Client: The target is Cupin type-2 domain-containing protein.

Its sequence: MTADQRAAIVLRPGEGRAIDLGNFVMSLKVSGDDTGNAFSLLEAAEPADFGPPMHIHHDCGEAFFVLEGEYRIFVEADEFDCPAGSFIYIPSGLRHGFRVGPLPSRKLNLYAPAAMVGYFDALSAAITSGDVDPARLDEIARANAMEVVGPVPEGYL

The starting binder: MRKRRYVVIRFKNKYLTRKQRRVLRRWFRYFRRNFKDLDLENKYFLYFLYFLQYMGLDFTVYEEEE

Co-folded model of the target and the binder:
């Protein structure tokens, strides 16, 4: 049995554990296991016009850093245009969502304390099987303290 | 007399794969069996729209009255 050693994690561009979400792939850079539950970090390369419904994370804050393209970010009643270089921090408990702009875009997703990797892994399994219903998706969300609360603002659906 | 509102999904895809067609039929059957009316405030319908994006379907959604 080898003893655990703390070591730096260095990833080159494009490296990380792939999470296949069908229409795009996320790349897991670090998990809670890597960071002592301090945070998790993923990279998302998302298609044009993609985005979730409005939702709440009950057990973590979420940050985005836009690497390429642009996102429209919704936080409560506010909207923000976020081109490459933008940083967005959303405290736990706030209603939020986004839409990718007119071109495919990339961003980092950070969750602090560490969260959401289990959500994306379970979602990946559901998407790749294709055999899932809305109740199962809701169960996956709730198991990861995520609550869907409504559509994004009119004009972005 | 009260007019009904309904949700319209308009797909832009030129071709649907066999898997995409199977998923759509399954989910439309699910909604027909389990819900009397659908609107954009129904979270299961939102999960459906979100799931369609992962499956690569390209669409617009709007509400209309009869």

Consultant: The structures are computed rather than measured, and each substitution's effect is inferred from how a prediction model rates the interface.

Client: The first candidate changes the binder's glutamine 53 to aspartate. What happens?

Consultant: Gln53, in the second helix, rests against target Phe50 and hydrogen-bonds to the target's Gly51 backbone, while its own backbone bonds to target Asn23. The candidate ranks worse than the start, which remains the incumbent. Asp53 keeps the other contacts but loses Gly51, probably because a short carboxylate cannot replace a longer hydrogen-bond donor.

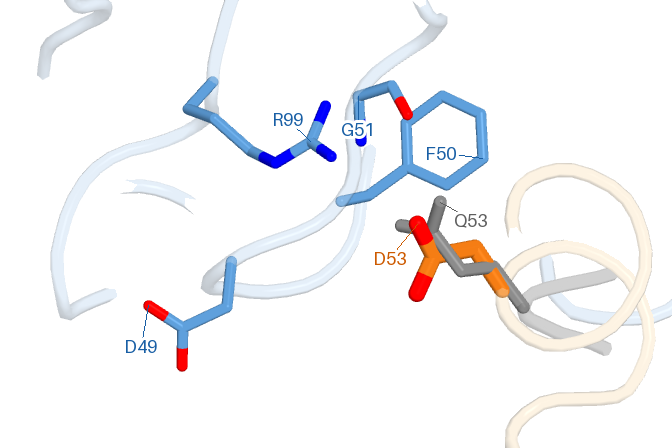
Glutamine 53 to aspartate, with the old side chain gray, the new one orange, and target Asp49, Phe50, Gly51 and Arg99 blue. In every panel, a dashed line is a polar contact in that particular model; the text goes by what most predictions agree on, which may be fewer bonds.

Client: What about phenylalanine 51 to tyrosine?

Consultant: Binder Phe51, on the same helix, sits against a hydrophobic patch of target Ala126, Ile127, Val132 and Leu137. This scores about level with the incumbent and is not kept. Tyr51 holds all but Ala126, suggesting that another aromatic ring serves adequately.

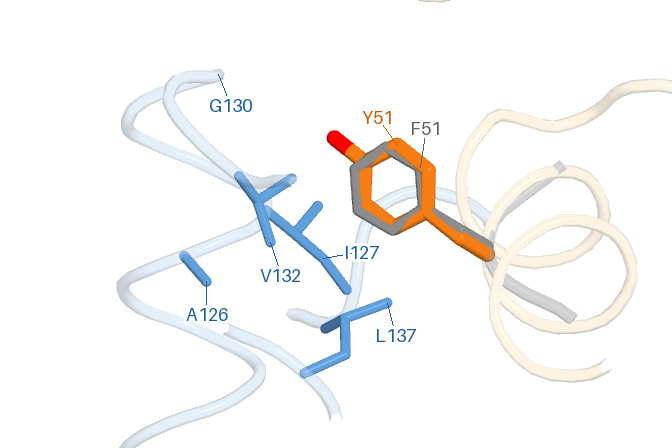
Phenylalanine 51 to tyrosine, with target Ala126, Ile127, Val132 and Leu137.

Client: And glutamate 41 to glutamine?

Consultant: Glu41, in a binder loop, only grazes target Pro151. The ranking hardly moves, so glutamate stays. Gln41 lies more fully against that proline, but neither this nor the lost charge seems to matter.

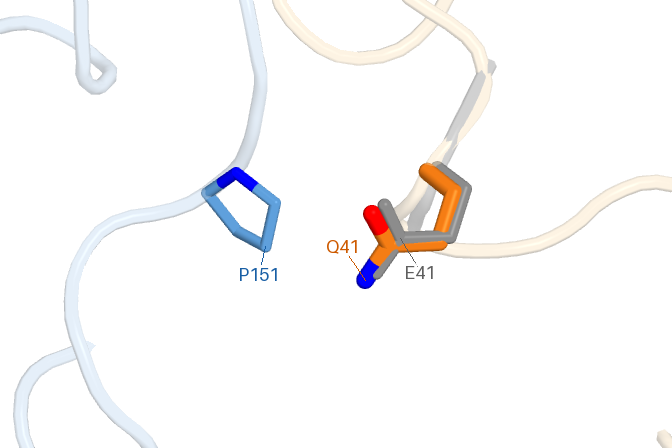
Glutamate 41 to glutamine, beside target Pro151.

Client: How does tyrosine 30 to phenylalanine fare?

Consultant: Tyr30, in the binder's first helix, leans on target Asp133 and Pro134. Predicted binding is essentially unchanged, and the incumbent stands. Phe30 retains only Pro134, so the hydroxyl appears dispensable.

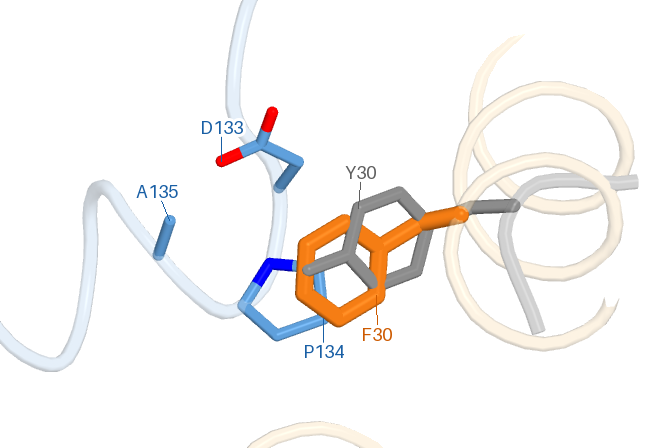
Tyrosine 30 to phenylalanine, with target Asp133, Pro134 and Ala135.

Client: What comes of arginine 26 to lysine?

Consultant: Arg26, also in the first helix, lies against target Asp131 and forms a salt bridge with it. The two designs rank about equally, and arginine stays. Lys26 gives up the packing but preserves the bridge, which may be what counts.

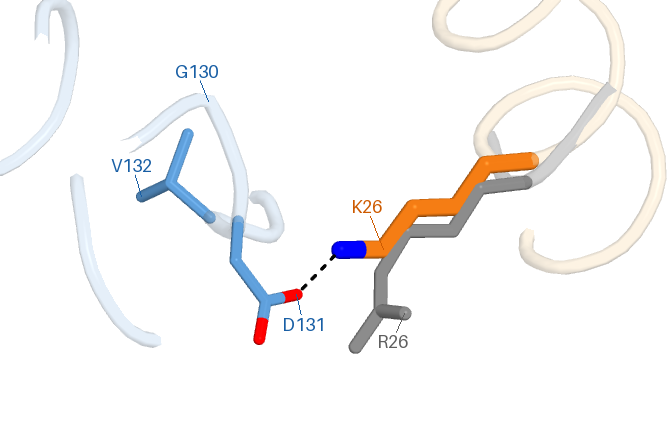
Arginine 26 to lysine, near target Gly130, Asp131 and Val132.

Client: Next come tryptophan 27 to phenylalanine and tyrosine 47 to histidine, together.

Consultant: Trp27, in the first helix, covers target Val132, Asp133, Pro134 and Leu137 and hydrogen-bonds to the Val132 backbone. Tyr47, in the second, meets target Leu137, Asp138, Ala141 and Val148, with a hydrogen bond to Asp138. The pair scores far above the incumbent, and both substitutions carry forward.

Phe27 keeps the packing without the hydrogen bond, while His47 keeps everything except Ala141. Binder Tyr30 and Tyr44 now reach target Ala135, and binder Lys43 settles against target Asp138. Smaller rings may let the helices seat more snugly, but neither substitution can be credited separately.

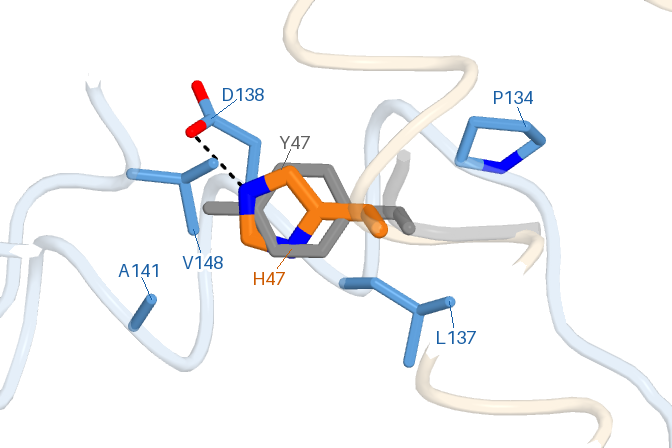
Tyrosine 47 to histidine, with target Leu137, Asp138, Ala141 and Val148.

Client: What does phenylalanine 51 to leucine do?

Consultant: In the incumbent, binder Phe51 touches target Leu123, Ala126, Ile127, Val132 and Leu137. Leucine is predicted to impair binding and is dropped. It reaches only Ile127 and Leu137, so hydrophobicity without a ring's breadth seems insufficient.

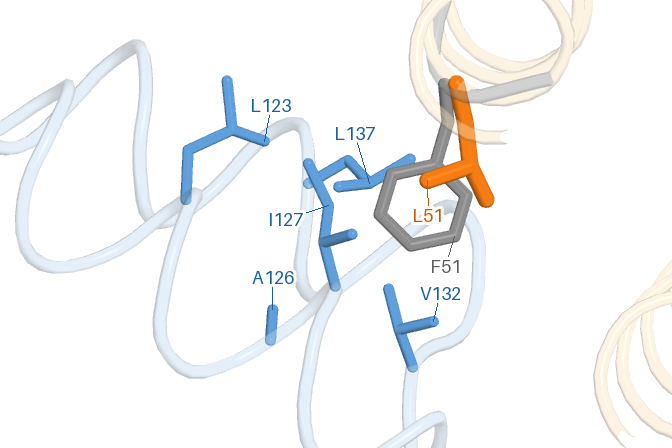
Phenylalanine 51 to leucine, with target Leu123, Ala126, Ile127, Val132 and Leu137.

Client: And tyrosine 44 to arginine?

Consultant: Tyr44, in the second helix, contacts target Pro134, Ala135 and Asp138. The candidate ranks alongside the incumbent without replacing it. Arg44 keeps those contacts and adds a salt bridge to Asp138, a gain perhaps offset as binder Phe27 loses target Val132 and Asp133.

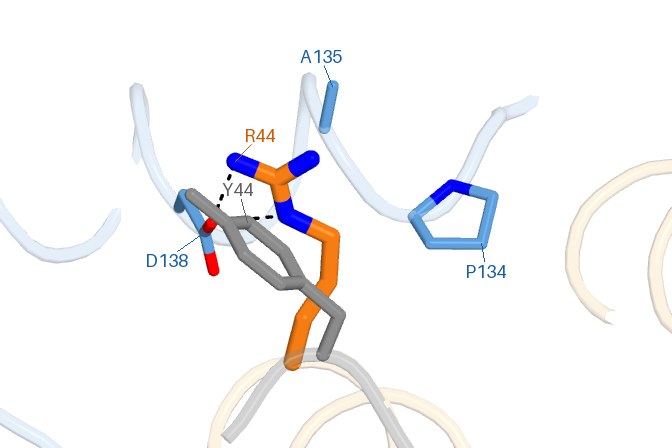
Tyrosine 44 to arginine, beside target Pro134, Ala135 and Asp138.

Client: How about arginine 26 to tyrosine with phenylalanine 27 to tryptophan?

Consultant: Binder Arg26 pairs with target Asp131, and its neighbour Phe27 covers target Val132 through Pro134, plus Leu137. This combination scores below the incumbent and is set aside. Trp27 regains its hydrogen bond to Val132, but Tyr26 makes no salt bridge and only skims the target. The lost charge, the bulkier ring at 27, or both could be responsible.

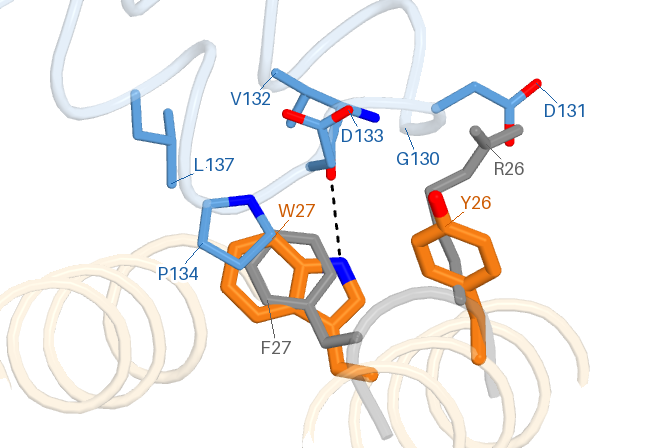
Arginine 26 to tyrosine and phenylalanine 27 to tryptophan, with target Asp131, Val132, Asp133, Pro134 and Leu137.

Client: What about tyrosine 30 to tryptophan?

Consultant: Binder Tyr30 now spans target Asp133, Pro134 and Ala135. The candidate ranks better and becomes the incumbent. Trp30 touches the same residues, so new partners there do not explain the gain. Its broader ring may cover the surface around the proline more completely.

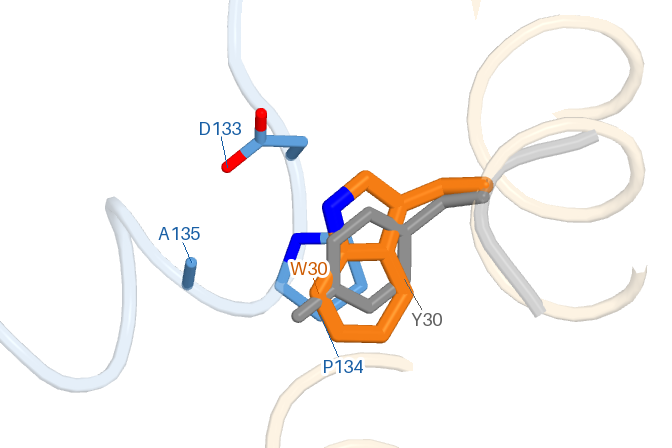
Tyrosine 30 to tryptophan, with target Asp133, Pro134 and Ala135.

Client: Does lysine 19 to histidine make a difference?

Consultant: Lys19, in the first helix, hydrogen-bonds to the backbone of target Ile127 and Thr128. Histidine scores about the same, so lysine is retained. His19 keeps the Ile127 bond, suggesting that the other contributes little.

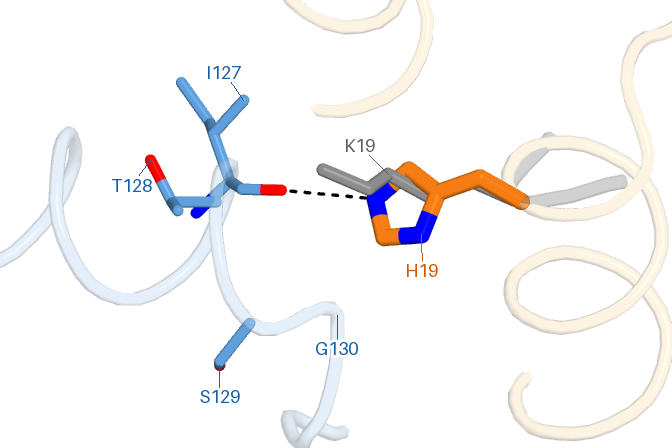
Lysine 19 to histidine, near target Ile127, Thr128, Ser129 and Gly130.

Client: And methionine 55 to serine?

Consultant: Met55, in the second helix, rests on target Ile127. The substitution is predicted to impair binding, and the incumbent holds. Ser55 has no stable target contact, and binder Arg22 and Val23 lose target Ser129 and Gly130, respectively. Serine is probably too short and polar to cover the isoleucine.

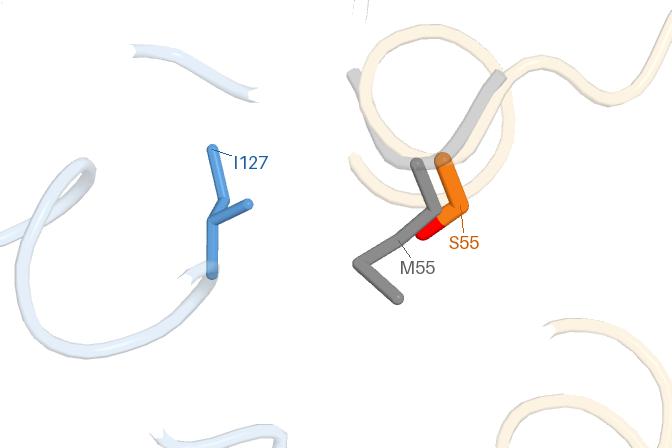
Methionine 55 to serine, beside target Ile127.

Client: How does leucine 46 to isoleucine compare?

Consultant: Leu46, in the second helix, nestles among target Pro53, Val148, Gly150 and Pro151. Isoleucine ranks worse and is not adopted. It keeps those partners, but binder Leu40 loses target Leu157, and binder Glu41 loses target Pro151. Branching nearer the backbone suits helices less well and may shift the neighbouring binder loop.

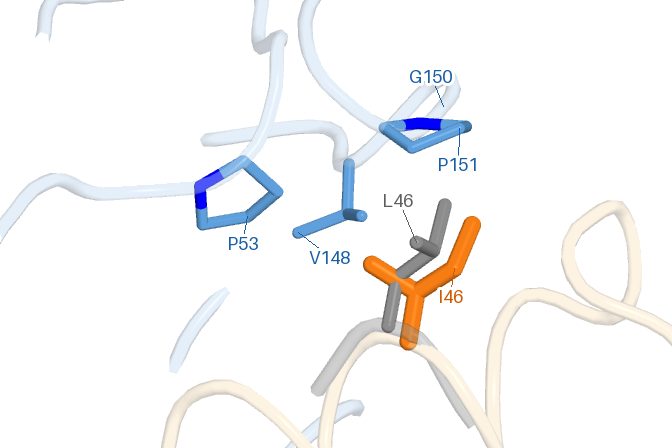
Leucine 46 to isoleucine, with target Pro53, Val148, Gly150 and Pro151.

Client: What if lysine 19 to histidine accompanies phenylalanine 51 to methionine?

Consultant: Binder Lys19 bonds to target Ile127 and Thr128, while binder Phe51 fills the hydrophobic patch around Ile127. The candidate scores far below the incumbent, so neither substitution is kept. His19 just brushes the target, Met51 holds only target Val132 and Leu137, and binder Arg26 loses its salt bridge. Since His19 alone is tolerated, the missing ring at 51 is the likelier cause, though the two could interact.

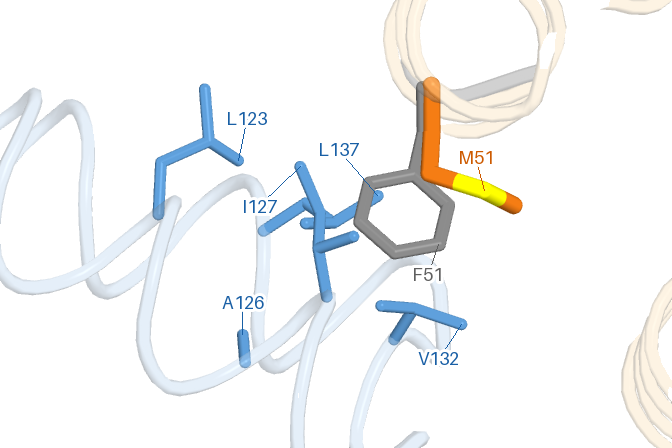
Phenylalanine 51 to methionine, with target Leu123, Ile127, Val132 and Leu137.

Client: What happens with glutamine 53 to tryptophan?

Consultant: Binder Gln53 still engages target Asn23, Phe50 and the Gly51 backbone. Tryptophan is predicted to impair binding severely, so glutamine stays. Trp53 adds target Phe24 but forfeits the Gly51 hydrogen bond, and binder Tyr50 loses target Phe50. Extra bulk apparently cannot replace that polar contact and may disturb nearby packing.

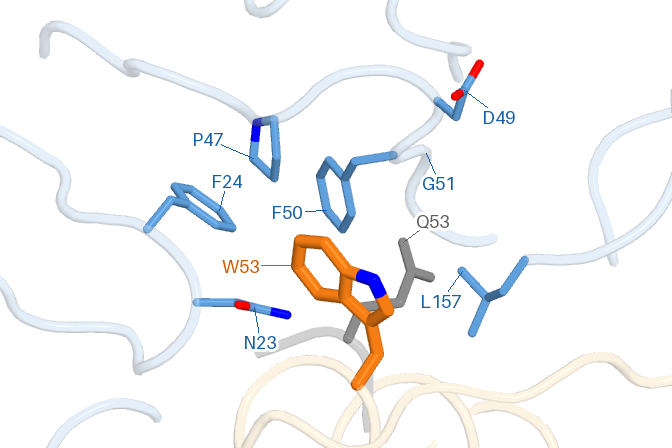
Glutamine 53 to tryptophan, with target Asn23, Phe24, Phe50 and Gly51.

Client: And leucine 40 to proline plus phenylalanine 51 to methionine?

Consultant: Leu40, in the binder loop, touches target Leu157, and binder Phe51 occupies its hydrophobic patch. Together the substitutions rank far worse and are discarded. Pro40 merely grazes target Pro151, though binder Leu49 picks up Leu157. Met51 keeps most of the patch, missing target Ala126. The result fits a preference for a ring at 51, but proline's share cannot be separated.

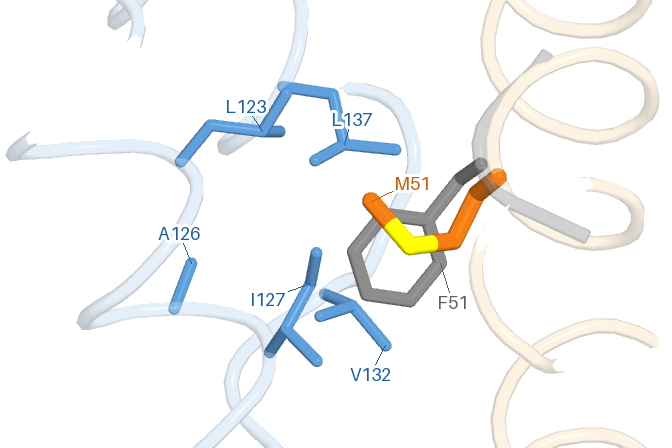
Phenylalanine 51 to methionine, among target Leu123, Ala126, Ile127, Val132 and Leu137.

Client: What about tyrosine 50 to methionine?

Consultant: Binder Tyr50, in the second helix, lies along target Phe50, Gly51, Pro52 and Pro53. The candidate scores on a par with the incumbent, which stays. Met50 touches only the prolines, suggesting that covering them may be enough.

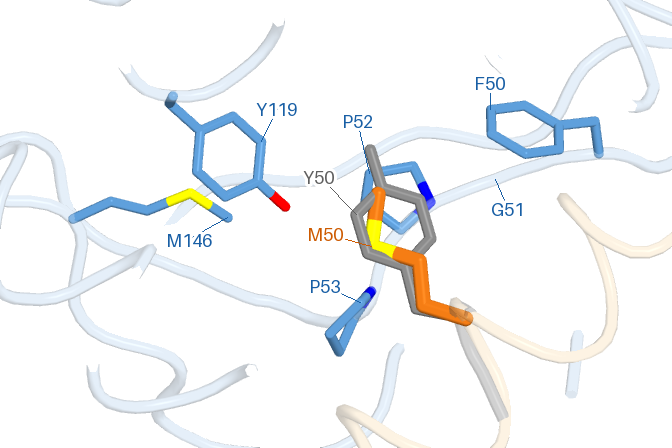
Tyrosine 50 to methionine, with target Phe50, Gly51, Pro52 and Pro53.

Client: How do tyrosine 44 to arginine and glutamine 53 to leucine fare together?

Consultant: Binder Tyr44 meets target Pro134, Ala135 and Asp138, and binder Gln53 meets target Asn23, Phe50 and Gly51. The pair scores far below the incumbent and is not kept. Arg44 forms a salt bridge with Asp138 but loses Ala135, while Leu53 loses the Gly51 bond. Arg44 alone makes little difference in an earlier incumbent, so suspicion falls on Leu53, although it is never tried by itself.

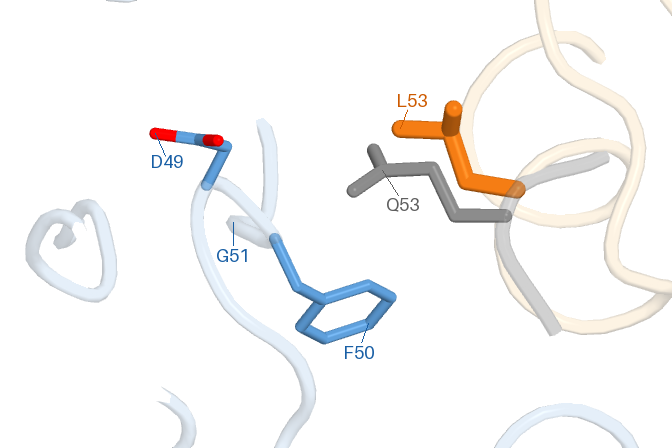
Glutamine 53 to leucine, near target Asp49, Phe50 and Gly51.

Client: Which design is best overall?

Consultant: The one combining tryptophan 27 to phenylalanine, tyrosine 30 to tryptophan and tyrosine 47 to histidine. It ranks far better than the start, and its interface is predicted with confidence.

Its sequence: MRKRRYVVIRFKNKYLTRKQRRVLRRFFRWFRRNFKDLDLENKYFLHFLYFLQYMGLDFTVYEEEE

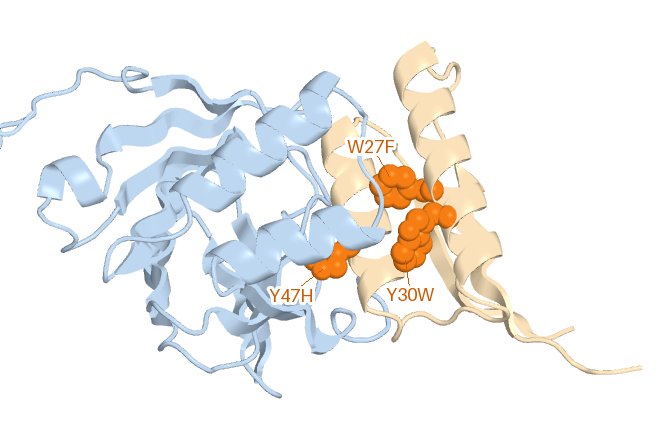
The whole final complex, with the target pale blue, the binder pale orange and side chains that differ from the start as orange spheres.

Client: So what does this target want from a binder?

Consultant: The predictions favor two helices presenting well-sized rings, supported by a few polar contacts. Around target Pro134, Leu137 and Asp138, they favor a broad tryptophan at binder position 30 and the smaller Phe27 and His47 as a pair. The patch around target Ile127 suits an aromatic ring at 51, with methionine nearby at 55. Glutamine at 53 supplies the hydrogen bond to target Gly51 that every replacement loses. Leucine is preferred at 46, and a positive charge at 26 complements target Asp131. Binder Tyr54 also packs broadly, though no candidate tests it.

Binder positions 19, 41, 44 and 50 tolerate the single substitutions tried. The predictions disfavor serine at 55, isoleucine at 46, and designs that replace Gln53 or give up the ring at 51.